Researcher: The target is an FMN-dependent NADH:quinone oxidoreductase from Francisellaceae, or possibly one domain of it: MKKVLHIRTSSNLQKSFSRNVGDNLISHFKNTIPETQVIERDLVKDTINHLNPNFLNALFTNDEAGLALSNKLINELFSADVIVIESPMYNFSIPSMLKAWIDHILVARKTFRYTENGPEGLVKDKKAILILSKGGVYREEPAKSLDYQEGYLQTILNFIGITDIEIIRIEGVAKKDIAEEILLNQAKEKAKSIKL

The starting design is an 87-residue minibinder: MSKLEKQKKEVKKNIAEIFDESSSEKESFKKLKKYFKKLAKKLPKLGKLLLEKLKEAEKGPEELAKHAIGLYNKLMKAVEEIFKKLS

Where does it sit?

Modeller: It spans the target's helical Leu56 and Phe60, the loop residues Asn62 and Arg109, and the stretch from Phe112 to Pro119, near Phe159. Every structure and binding effect here is computed rather than measured. Each round makes substitutions in the incumbent, the best binder so far.

Researcher: Take F19M. In helix 1, Phe19 packs against target Tyr114, and its backbone hydrogen-bonds to target Arg109.

Modeller: It is predicted to be beneficial and is kept. Met19 preserves both contacts, and binder Ala68 gains a backbone hydrogen bond to Tyr114, though Ser24 and Lys66 lose contacts. Flexible methionine may let the binder settle more comfortably.

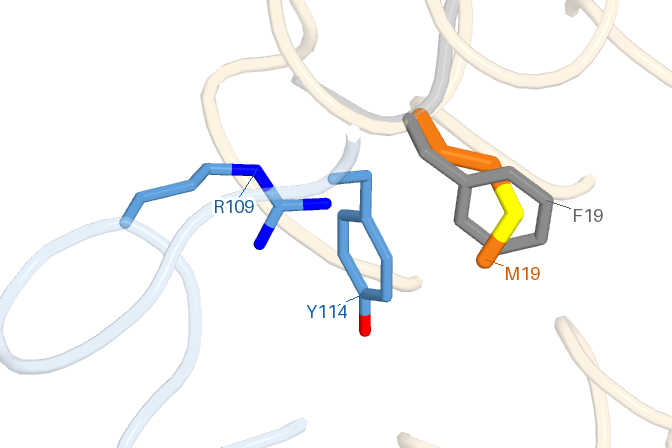
F19M beside target Arg109 and Tyr114, with the old side chain gray, the new one orange and target residues blue. The close-ups each come from a single predicted structure, whose polar contacts are dashed; some don't hold up in repeat predictions, and the text doesn't count them.

Researcher: What about K12G, D20T and K26R? Lys12 grazes target Glu116. Asp20 packs against target Arg113 and Tyr114, forming a salt bridge with the former and a hydrogen bond to the latter's backbone. Lys26 packs and pairs backbones with target Phe60.

Modeller: Predicted binding is much weaker. Arg26 adds contact with target Thr61, but Thr20 retains only the hydrogen bond. Losing the salt bridge may matter, as may glycine loosening helix 1.

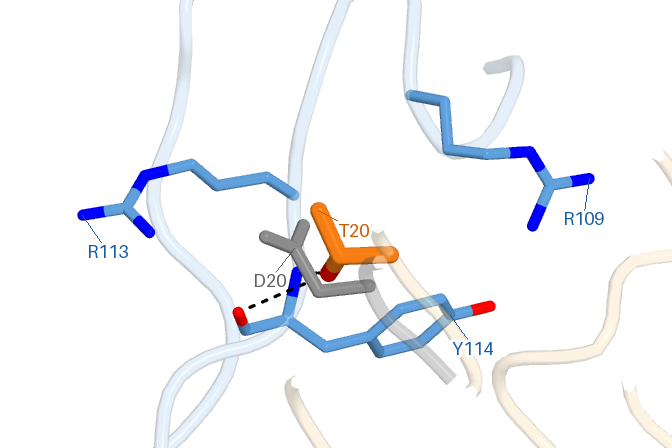
D20T with target Arg109, Arg113 and Tyr114.

Researcher: And E25R with P61D? Glu25, in helix 2, forms a salt bridge with target Arg109, hydrogen-bonds to Tyr114, and packs and pairs backbones with Phe60. Binder Pro61 brushes target Leu56.

Modeller: The pair is predicted to be strongly deleterious. Arg25 holds only Phe60, Asp61 has no stable contact, and binder Met19 and Asp20 lose hydrogen bonds. Placing a positive charge beside Arg109 plausibly disrupts this polar network.

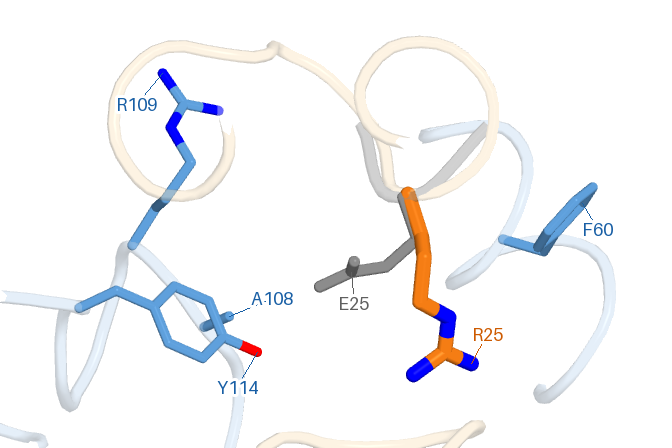
E25R with target Phe60, Ala108, Arg109 and Tyr114.

Researcher: How does K13Y fare? Lys13, in helix 1, lies against target Glu116.

Modeller: It is predicted to be neutral, so the incumbent stays. Tyr13 packs there too, suggesting that a positive charge is dispensable.

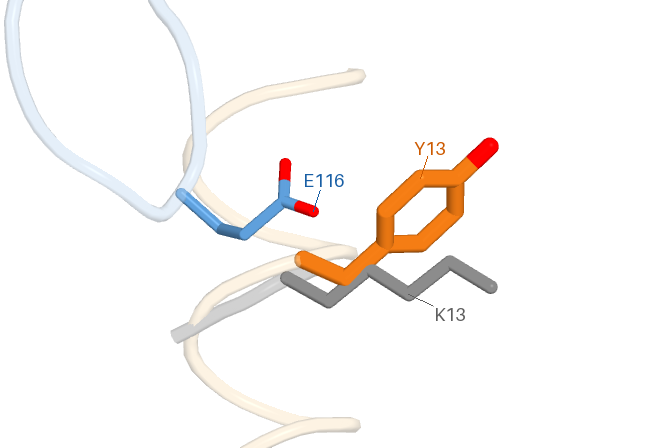
K13Y with target Glu116.

Researcher: Consider K12Y and D20L, replacing the light touch on target Glu116 and the aspartate that holds Arg113 and Tyr114.

Modeller: They are predicted to weaken binding greatly. The binder has no reliable placement, so new contacts cannot be read. Leucine can supply neither the charge nor the side-chain hydrogen bonding of aspartate, though Tyr12 may contribute too.

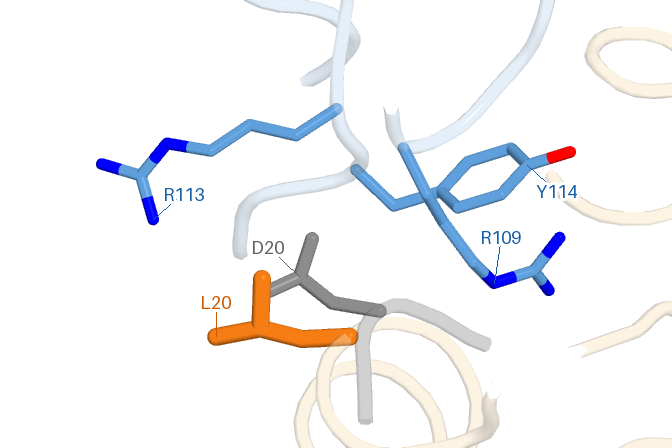
D20L with target Arg109, Arg113 and Tyr114.

Researcher: What of L64N and A65P in helix 4? Leu64 rests on target Phe60, while Ala65 skims Leu56 and Leu59.

Modeller: Predicted binding is weaker. Asn64 leaves Phe60, Pro65 just reaches Leu56, and binder Asp20 and Glu25 lose their hydrogen bonds to target Tyr114. Reduced hydrophobic packing and a proline-distorted helix are both plausible causes.

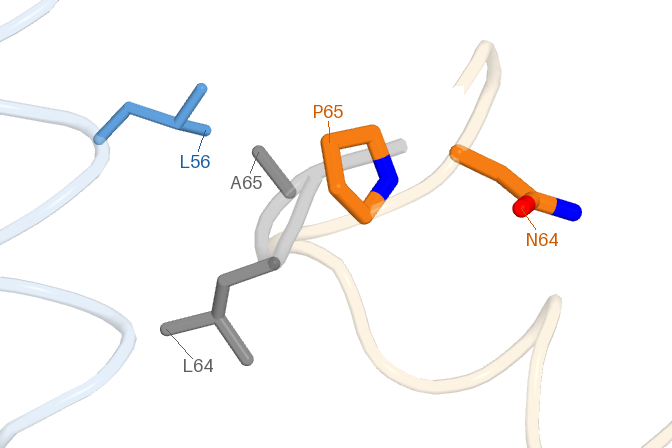
L64N and A65P near target Leu56, with the old binder laid onto the new pose.

Researcher: Now L75M and K77N, in helix 5. Neither old residue has a lasting target contact.

Modeller: They are predicted to strengthen binding, and both carry forward. The new residues also stay clear of the target, so contacts do not explain the gain.

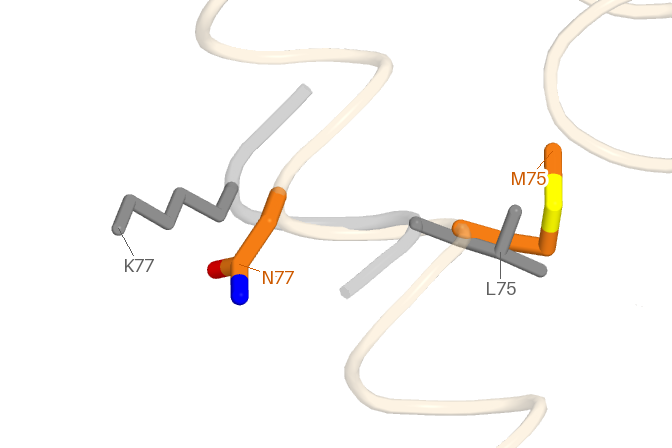
L75M and K77N, with no target residue close enough to draw.

Researcher: And L64I, I69D and S87K? In this incumbent, Leu64 and Ser87 have no consistent target contact, while Ile69 in helix 5 packs against target Phe112 and Phe159.

Modeller: The set is predicted to be deleterious. Ile64 grazes target Phe60, Lys87 stays clear, and Asp69 loses both rings. A carboxylate probably suits that greasy patch poorly.

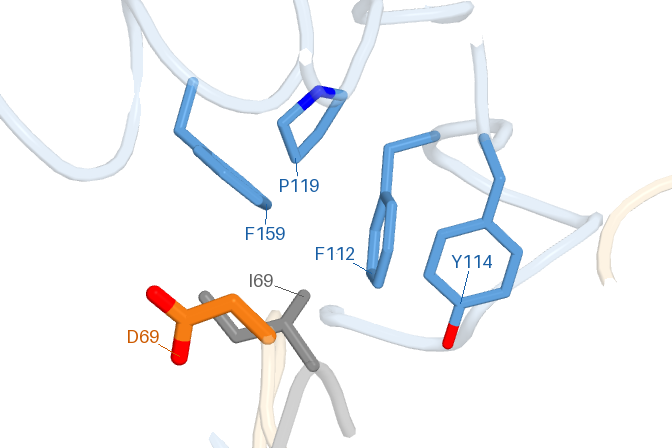
I69D with target Phe112, Tyr114, Pro119 and Phe159.

Researcher: What happens with E27D in helix 2, plus E62L and K66A in helix 4? None of those positions currently holds the target steadily.

Modeller: Predicted binding is stronger, and all three join the incumbent. Leu62 packs against target Leu56 and Phe60, Ala66 brushes Leu56, and Asp27 stays away. Binder Pro61 and Ala65 also gain Phe60, and Ala68 gains target Phe159. Trading charges for nonpolar side chains probably helps helix 4 lie against this hydrophobic surface.

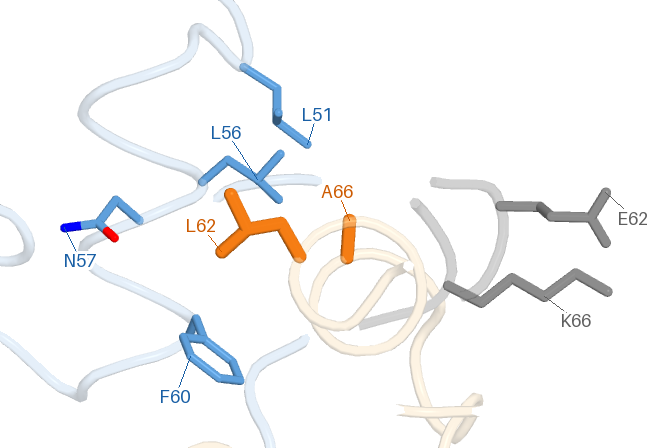
E62L and K66A with target Leu51, Leu56, Asn57 and Phe60, the old binder laid onto the new pose.

Researcher: Take L62V with A68K. Leu62 covers target Leu56 and Phe60; Ala68, in a loop, sits against target Phe112 and Phe159.

Modeller: They are predicted to weaken binding sharply, leaving the pose uncertain. Valine may reach too little of the patch, while lysine would put a long, charged chain among aromatic rings.

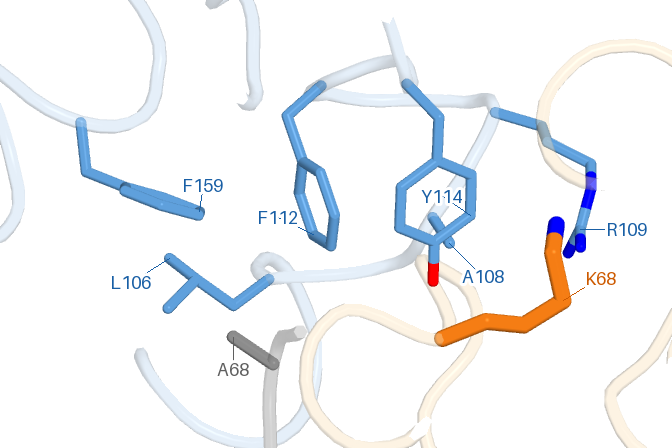
A68K laid onto the earlier pose, with target Leu106, Ala108, Arg109, Phe112, Tyr114 and Phe159.

Researcher: How about M19W, F29V and L62F? Met19 contacts target Arg109 and Tyr114, Phe29 in helix 2 meets target Phe60, and Leu62 has Leu56 and Phe60.

Modeller: Predicted binding is far weaker, with no dependable pose. Larger rings at 19 and 62 could crowd the interface, and valine at 29 could leave a gap; their effects cannot be separated.

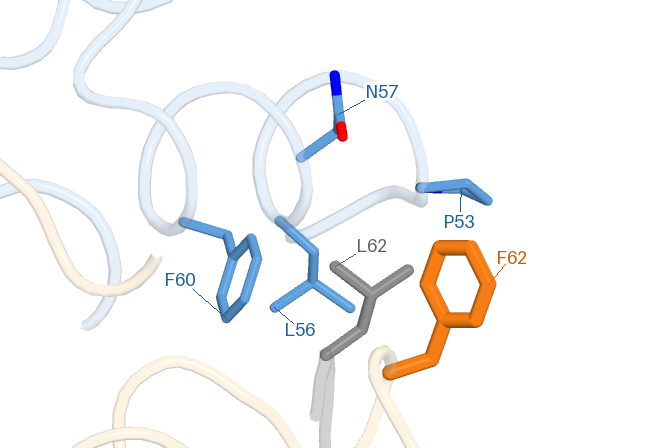
L62F with target Pro53, Leu56, Asn57 and Phe60.

Researcher: And D20L, S23N and A65P? Asp20 holds target Arg113 and Tyr114, the loop residue Ser23 hydrogen-bonds through its backbone to target Asn62, and Ala65 now packs against Phe60.

Modeller: This combination is predicted to be highly deleterious, and the binder's position is unresolved. Removing the salt bridge and putting proline in helix 4 are likely liabilities, and both appeared in earlier unfavorable rounds.

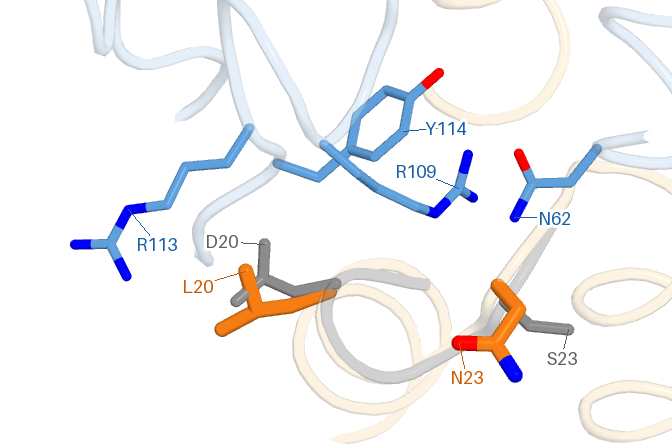
D20L and S23N with target Asn62, Arg109, Arg113 and Tyr114.

Researcher: What about H67E and A68S? His67 in helix 4 has no stable target contact, and Ala68 lies against target Phe112 and Phe159.

Modeller: They are predicted to be beneficial and enter the incumbent. Glu67 stays off the target. Ser68 keeps both rings and shows a backbone hydrogen bond to target Tyr114. Serine seems small enough to fit, but that bond needs no hydroxyl, and either substitution could supply the gain.

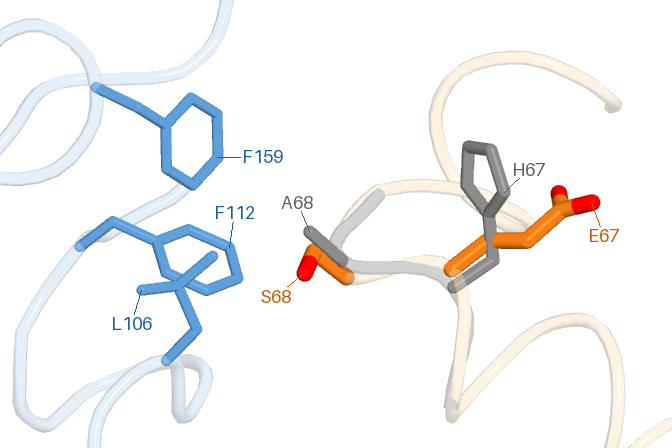
A68S and H67E with target Leu106, Phe112 and Phe159.

Researcher: Consider K13H, D20Q and S68W. Lys13 touches target Glu116, Asp20 holds Arg113 and Tyr114, and Ser68 meets Phe112, Phe159 and Tyr114.

Modeller: Predicted binding is much weaker. His13 adds a hydrogen bond to Glu116, but Gln20 loses the salt bridge and Trp68 retains only Phe112. Binder Leu62 and Ala65 also shed contacts, suggesting that tryptophan wedges helix 4 away.

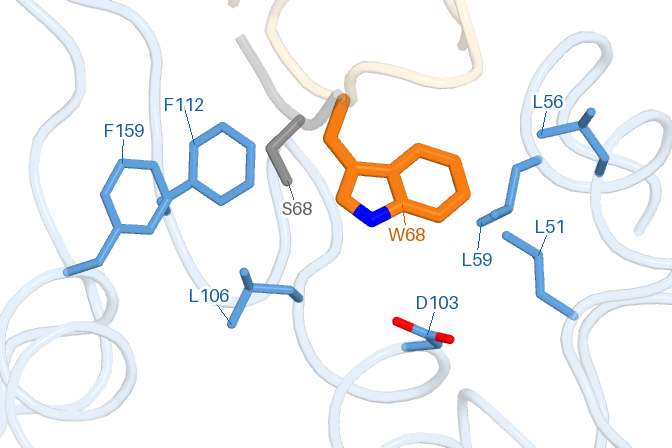
S68W with target Leu51, Leu56, Leu59, Asp103, Leu106, Phe112 and Phe159.

Researcher: Then Q7L, S23K and S68A? Gln7 in helix 1 is off the interface, Ser23's backbone bonds to target Asn62, and Ser68 has the same three partners.

Modeller: They are predicted to weaken binding greatly. Yet Leu7 stays clear, and Lys23 and Ala68 preserve their predecessors' contacts, so the interface offers no clear explanation.

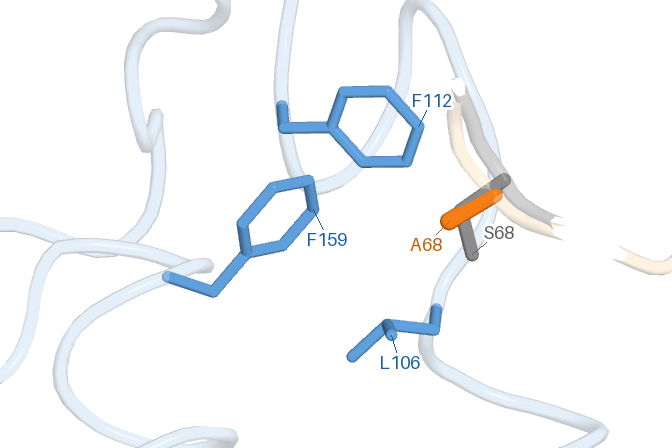
S68A with target Leu106, Phe112 and Phe159.

Researcher: And A16Y? Ala16, in helix 1, packs against target Thr115 and Glu116.

Modeller: It is predicted to be deleterious. Tyr16 keeps both partners, but binder Lys13 loses Glu116 and Ile69 loses target Tyr114. The bulky ring probably nudges the binder away from this loop.

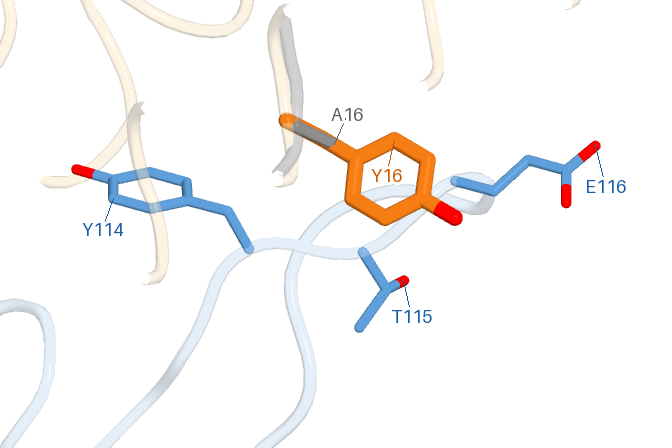
A16Y with target Tyr114, Thr115 and Glu116.

Researcher: Which design is best overall?

Modeller: The one carrying F19M, E27D, E62L, K66A, H67E, A68S, L75M and K77N. Its predicted binding is far stronger than the starting design's, and its interface is modelled with confidence.

Its sequence is: MSKLEKQKKEVKKNIAEIMDESSSEKDSFKKLKKYFKKLAKKLPKLGKLLLEKLKEAEKGPLELAAESIGLYNKMMNAVEEIFKKLS

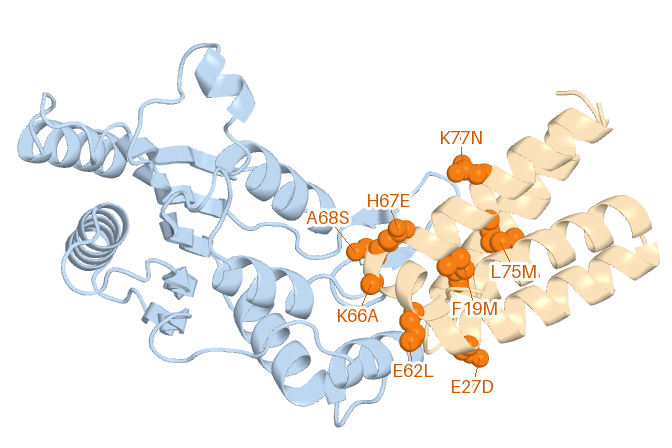
The final complex, with the target pale blue, the binder pale orange and side chains that differ from the start as orange spheres.

Researcher: What does this target want from a binder?

Modeller: The predictions favor acidic side chains at binder positions 20 and 25, paired with target Arg113 and Arg109 and hydrogen-bonded to Tyr114, with methionine at 19 alongside. They also favor nonpolar cover: binder Phe29, Pro61, Leu62 and Ala65 around target Phe60, and Ile69 against target Phe112 and Phe159. Binder Tyr72 holds the target backbone at Thr115 and Gly118, though it is never varied. Small residues suit positions 16 and 68, while 13 tolerates tyrosine.

The predictions argue against removing either acidic charge, adding bulk at 16 or 68, and placing charge at 69 or proline at 65. Apart from position 16, those warnings rest on substitutions made in combination, so each remains an inference.